# Mutational analysis of a minibinder against a SprT-like protein

The binder covers a largely hydrophobic surface of a SprT-like family protein from Prevotellaceae, taking in an N-terminal helix, a proline-containing loop that leads into a strand, and a short helix near the C-terminus.

Target sequence: MKEQIHEKGIIPTEKDIFNRFYEYNSSFFQNKLPIPFFVIIHTRKTIGRFTCDYSENGDIKNPIIEISDRYEYTETQLKDIIIHEMLHYYLYYTHQNETQEHGKRWKQLAFFFNEKFGTNIQIKTDTNFIKETKNKKNWLLSNLFSK

Starting binder sequence (70 residues): EPKRLYDAQYVFVEAEKDEDGNVIVRHIAHFASGKVKEKEFKLVGDIDENSEKFRDRIIEVMKELGKEEQ

Here is the predicted structure of the unmutated complex.
Amino acid sequence: MKEQIHEKGIIPTEKDIFNRFYEYNSSFFQNKLPIPFFVIIHTRKTIGRFTCDYSENGDIKNPIIEISDRYEYTETQLKDIIIHEMLHYYLYYTHQNETQEHGKRWKQLAFFFNEKFGTNIQIKTDTNFIKETKNKKNWLLSNLFSK
Amino acid sequence: EPKRLYDAQYVFVEAEKDEDGNVIVRHIAHFASGKVKEKEFKLVGDIDENSEKFRDRIIEVMKELGKEEQ
Repeated sequence: MKEQIHEKGIIPTEKDIFNRFYEYNSSFFQNKLPIPFFVIIHTRKTIGRFTCDYSENGDIKNPIIEISDRYEYTETQLKDIIIHEMLHYYLYYTHQNETQEHGKRWKQLAFFFNEKFGTNIQIKTDTNFIKETKNKKNWLLSNLFSK
Repeated sequence: EPKRLYDAQYVFVEAEKDEDGNVIVRHIAHFASGKVKEKEFKLVGDIDENSEKFRDRIIEVMKELGKEEQ
């Protein structure tokens, strides 16, 4: 009979996302992605999100990666959702983004990552397998960033 | 080394209500040098009625604090 190992979950902060972004950018994106803003969102509705604006010359500006702290992630789960948003960022940054949010190019990248690097990047992350966090006061901002 | 669009590596943001029901927001910008800059401000009014205004202000302060002074 196997003894179940208790794994500590990660309730992410902006620092946690930055540190992992920095590592993954180096490991998987050749350090090509400029460091974006990191926002912790406080909703179960959306686990992660990428947004940006455009400058007058068509370059992206104000890139933001948003990650929910309503879940306690394993390291593997957190990696998968951060890279999910980094794929969006990469396509926008390289002018390869499509009208569909999870269009053909995004799907091809996600498939490549899953096959090559053993990630489990999903179009819609199944949150049934992710532990939910308990209440925290930072959730006062939840309505502002959940859109 | 990756390109930086802003001088800060990340900006930590937290909020709590004061005794009058207003939202007190604190930003803490962390820089590669080890420098830390912070700003605290009050958002007055109902959060549901002013949500876009409050979000825009929080993002504006994040951008402002994440740059070095001119």

All structures and effects described here are computed predictions, untested by experiment. Each variant is built on the current lead, the best design so far, and compared with it. Residues belong to the binder unless assigned to the target.

## K63E

K63, in the binder's helix, rests against target F37. K63E is expected to weaken binding greatly. Glutamate only grazes target F37, K61 and N62, suggesting that lysine's longer aliphatic stem covers the aromatic ring better.

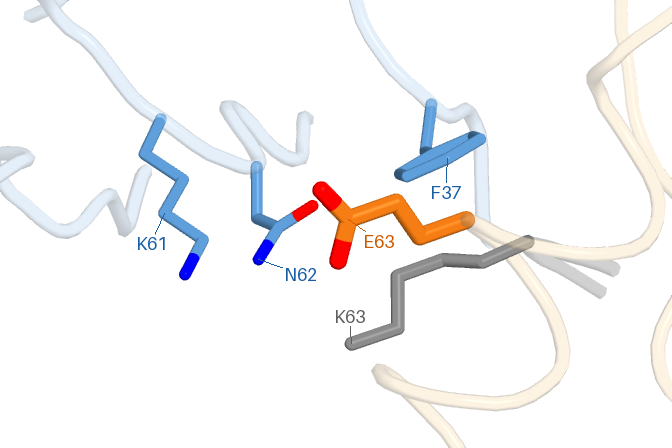
K63E beside target F37, K61 and N62, with the old side chain gray, the new one orange and target residues blue. Dashes in these pictures mark polar contacts in a single prediction; some don't hold up in repeat predictions, and the text doesn't count them.

## P2L

P2, in the N-terminal loop, lies against target Y22, N31 and I35. As for P2L, the binder ends up binding far worse in the prediction. No reliable pose emerges, so contacts cannot explain the loss.

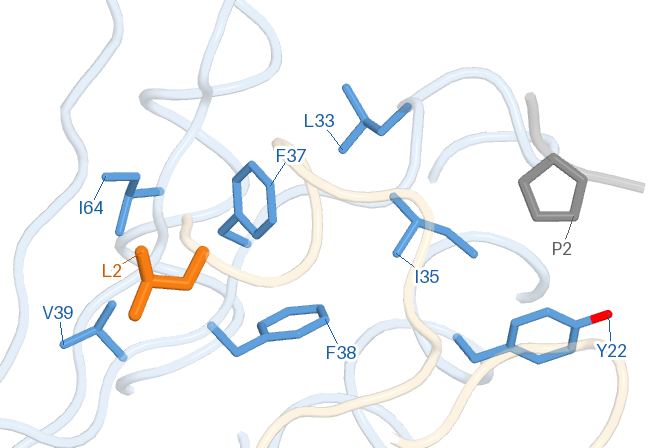
P2L laid onto the earlier pose, near target Y22, L33 and I35.

## P2Y

P2Y puts an aromatic ring at the same site. When it is modeled, the complex is strongly destabilized. Tyrosine contacts target L33, P34 and I35 and hydrogen-bonds to the last one's backbone, but leaves target Y22 and N31. Compact, rigid proline probably fits better than either replacement.

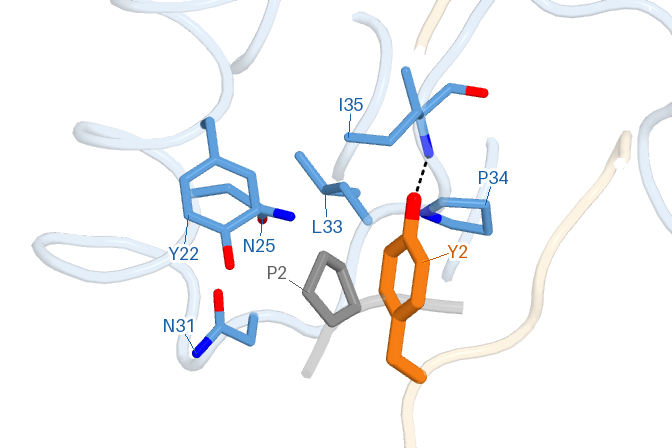
P2Y among target Y22, N31, L33, P34 and I35.

## S51A

S51, in the helix, brushes target L144. The predicted binding outlook for S51A is positive, and it becomes the current lead. Alanine makes only light contact with target N143 and L144, while Y6 gains contact with target P63. Alanine's helical preference and nonpolar character may explain the benefit.

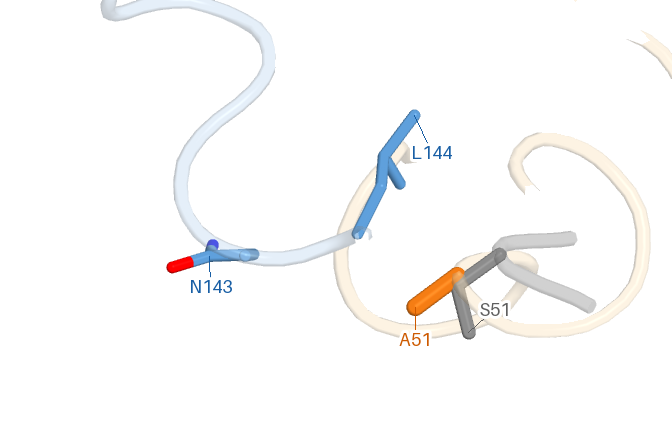
S51A beside target N143 and L144.

## V13E and E16R

In the first strand, the V13 backbone hydrogen-bonds to target E14, and E16 skims target L140. Together, V13E and E16R greatly weaken the predicted interaction. In a shifted pose, E13 hydrogen-bonds to target W139 and N143 but lies near target E14, while R16 remains peripheral. Repulsion between the glutamates is plausible, although neither mutation is isolated.

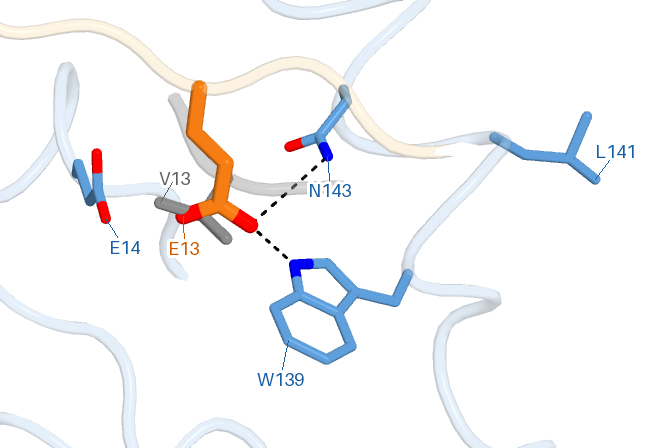
V13E with target E14, W139, L141 and N143.

## Y6S

Loop residue Y6 contacts target F37 and P63 and hydrogen-bonds to target N62. The Y6S change sharply decreases the binder's computed affinity. Serine holds no lasting contact and the pose moves, suggesting that the ring anchors this loop.

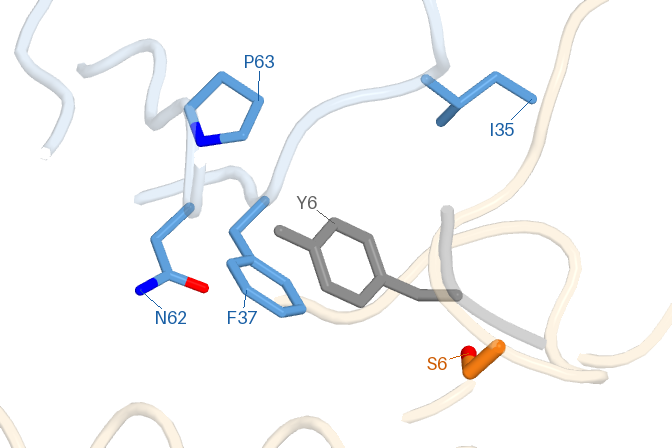
Y6S near target F37, N62 and P63.

## K17Q

K17, in the first strand, leans on target L140. K17Q is expected to weaken binding substantially. Glutamine keeps that contact, so local packing does not explain the result; the lost positive charge may matter.

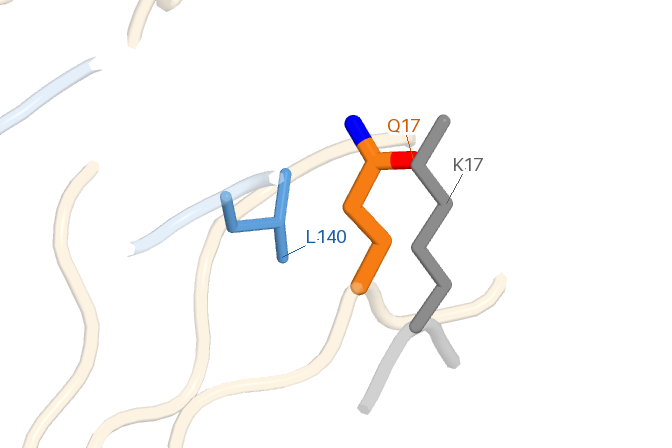
K17Q beside target L140.

## V11D and E14F

On the same strand, V11 scarcely reaches target E14 and F38, and the binder's own E14 has no stable partner. With V11D and E14F, the binder ends up with far worse predicted binding. Its placement becomes uncertain, leaving the cause unresolved.

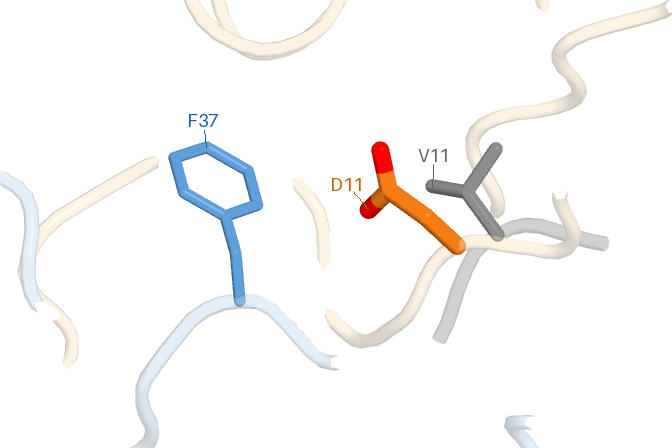
V11D near target F37.

## V13A and E14H

V13A replaces the valine whose backbone bonds to target E14, and E14H replaces its unengaged neighbor. When the pair is modeled, the complex is stabilized, and both join S51A in the current lead.

The pose shifts, and A13 forms backbone hydrogen bonds with target F38 and I40, pairing the strands as in a β-sheet. H14 hydrogen-bonds to target E14 and rests on target I40, while Y6 trades target N62 and P63 for target P36. A smaller side chain may let the backbones approach as histidine replaces a negative charge with a hydrogen-bond donor, but their contributions cannot be separated here.

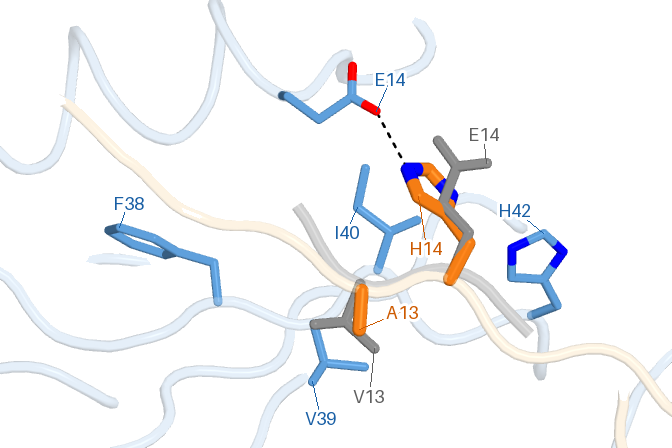
V13A and E14H with target E14, F38 and I40, the old binder laid onto the new pose.

## A15L

Further along the strand, A15 only grazes target I40, H42, W139 and L141. The computed outlook for A15L is favorable, and it is carried forward. Leucine nestles among target V39, I41, L141 and F145, and its backbone pairs with target I40 and H42. It probably fills a hydrophobic space between the target's strand and C-terminal helix, securing a longer pairing.

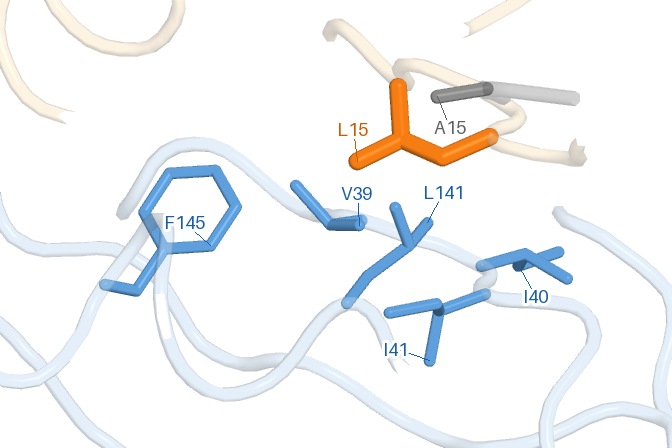
A15L among target V39, I41, L141 and F145.

## F12I

In the current lead, strand residue F12 contacts target E14, I17, F18, F38 and I40. The main point about F12I is that it greatly weakens the predicted interaction. Isoleucine loses target I17 and F18, apparently lacking the reach to bridge the target's strand and helix fully.

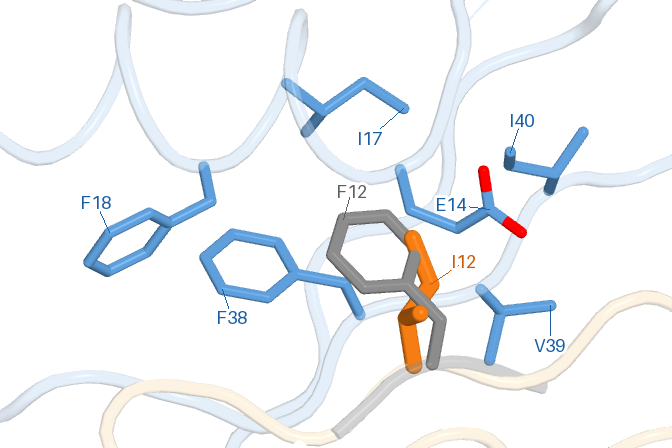
F12I with target E14, I17, F18, F38 and I40.

## F12Y

F12Y adds a hydroxyl to that bridging ring. This change markedly decreases the binder's predicted affinity. Tyrosine retains only target E14 and F38, and L15 loses its backbone pairing. The mostly nonpolar site seems to require both the shape and the hydrophobicity of phenylalanine.

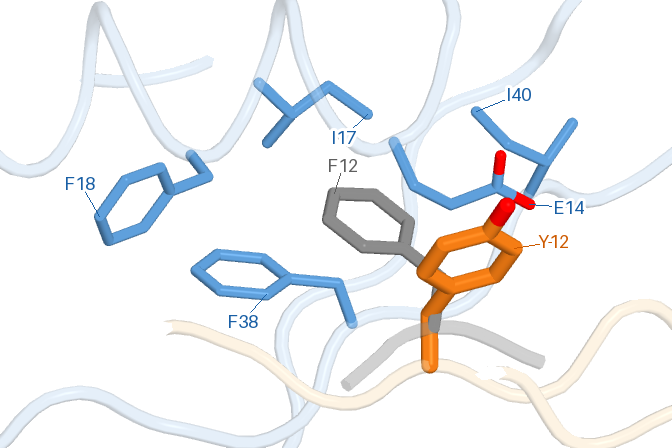
F12Y with target E14, I17, F18, F38 and I40.

## A13L

A13 engages target F38 and I40 through its backbone. A13L is expected to weaken binding considerably. Leucine keeps those bonds and reaches target V39 and F145, but F12 loses target F18 and L15 loses target V39. The added bulk seems to compete with neighboring anchors.

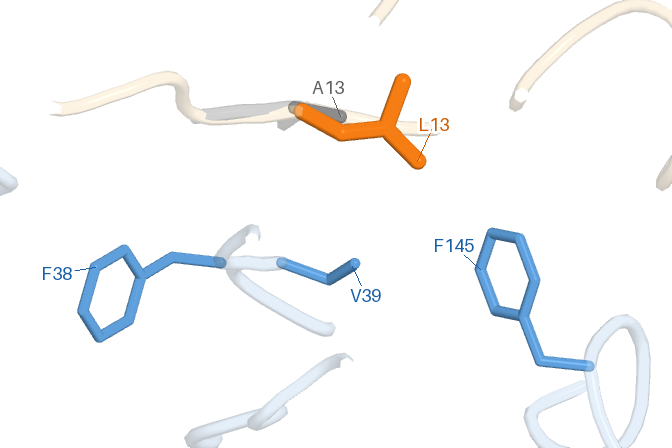
A13L beside target F38, V39 and F145.

## A13Y and K17F

A13Y enlarges the same strand-pairing alanine, and K17F replaces a lysine now resting on target W139. With both, the modeled binder ends up binding far worse. The pose shifts: Y13 loses the pairing, as does V11 with target F38, and F17 meets target L140. Crowding at position 13 is plausible, though K17F may contribute.

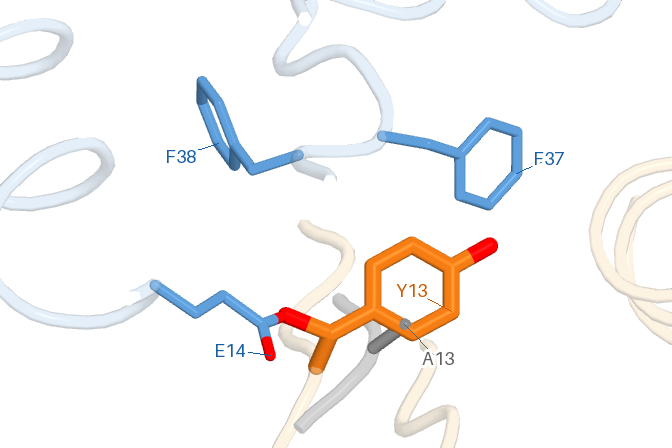
A13Y near target E14, F37 and F38, the old binder laid onto the new pose.

## F54D and M62R

Helix residues F54 and M62 cover target L144 and F37, respectively. When F54D and M62R are modeled, the complex is severely destabilized. D54 disengages, while R62 keeps target F37, forms a salt bridge with target E14 and bonds to the backbone of target F38. The pose shifts and V11 loses its pairing. The new polar contacts apparently cannot repay these losses, which may stem from either mutation.

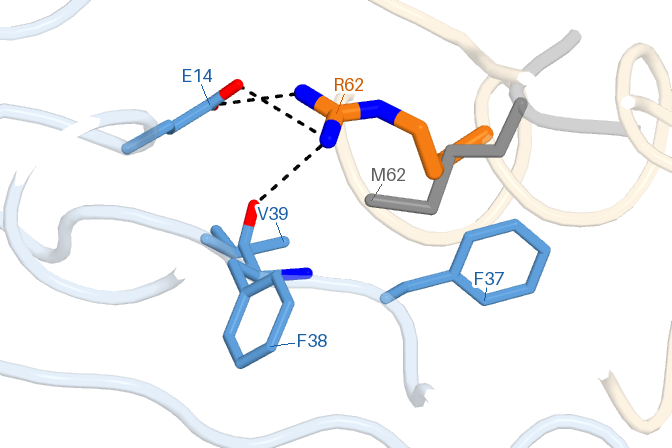
M62R with target E14, F37 and F38.

## A13I

A13I introduces a β-branched side chain where alanine pairs with target F38 and I40. Its predicted outlook is strongly negative. Isoleucine preserves those bonds and touches target V39, but F12 loses target F18 and L15 no longer pairs backbone to backbone with target H42. As with leucine, bulk here appears to unsettle the neighbors.

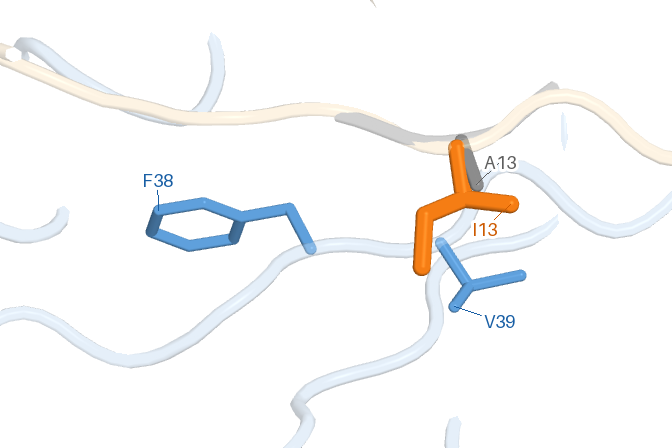
A13I beside target F38 and V39.

## A13V and H14E

A13V and H14E restore the starting residues in place of the paired alanine and the histidine contacting target E14 and I40. The central finding is that this reversal greatly weakens the computed interaction. The V13 backbone returns to target E14, binder E14 finds no steady partner, and L15 loses its pairing with target I40. Leucine thus seems to depend on one or both preceding residues for its seating.

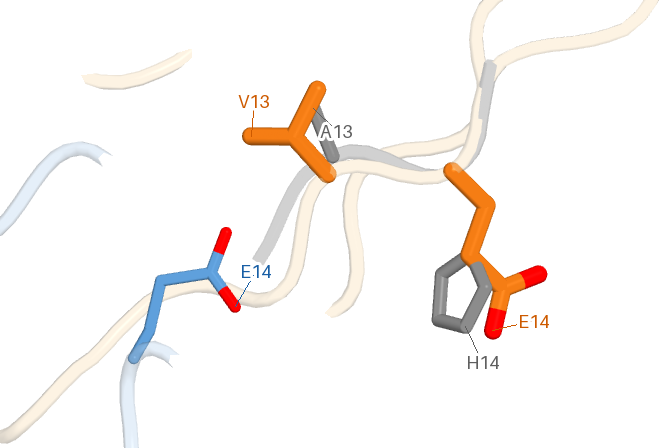
A13V and H14E near target E14, the old binder laid onto the new pose.

## Y10F

Y10, early in the first strand, lies against target F18. The Y10F change does not appreciably alter predicted affinity, and the current lead stands. Phenylalanine contacts target E14, K15 and F18, while L15 and K17 lose some packing. The hydroxyl appears dispensable.

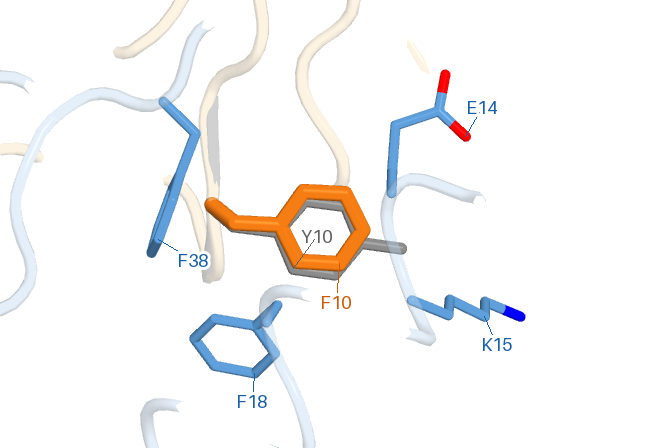
Y10F with target E14, K15 and F18.

## D48E

D48, in the helix, hydrogen-bonds to target N143. D48E is expected to leave binding about as it is, and is not retained. Glutamate makes no persistent contact, suggesting that this bond contributes little.

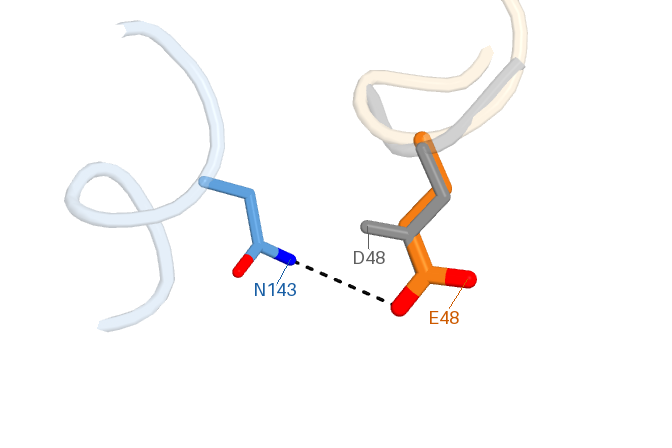
D48E near target N143.

## S51A, V13A, E14H and A15L combined

The best design carries these four mutations. It is predicted to bind far better than the starting binder, and its interface is modeled with confidence.

Final sequence: EPKRLYDAQYVFAHLEKDEDGNVIVRHIAHFASGKVKEKEFKLVGDIDENAEKFRDRIIEVMKELGKEEQ

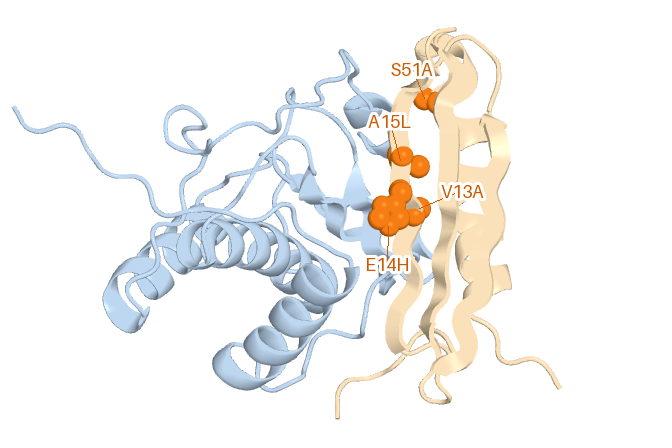
The final complex, with the target pale blue, the binder pale orange and side chains that differ from the start as orange spheres.

The predictions favor a binder whose first strand pairs with the backbone of target F38, I40 and H42 through positions 11, 13 and 15. Along it, they prefer phenylalanine at 12 to reach target I17 and F18, small alanine at 13 together with histidine at 14 beside target E14, and leucine at 15 against target V39, I41, L141 and F145. Around this core, they favor proline at 2, tyrosine at 6, lysines at 17 and 63, and a nonpolar helix face that sets A51 and F54 on target L144 and M62 on target F37. Positions 10 and 48 tolerate the conservative changes tried.

The models disfavor bulk at 13, a shorter or hydroxylated side chain at 12, and the paired mutations that put acids at 11, 13 or 14 or charges at 54 and 62. An added contact is predicted to be a poor trade when it disturbs the strand pairing or the hydrophobic anchors beside it.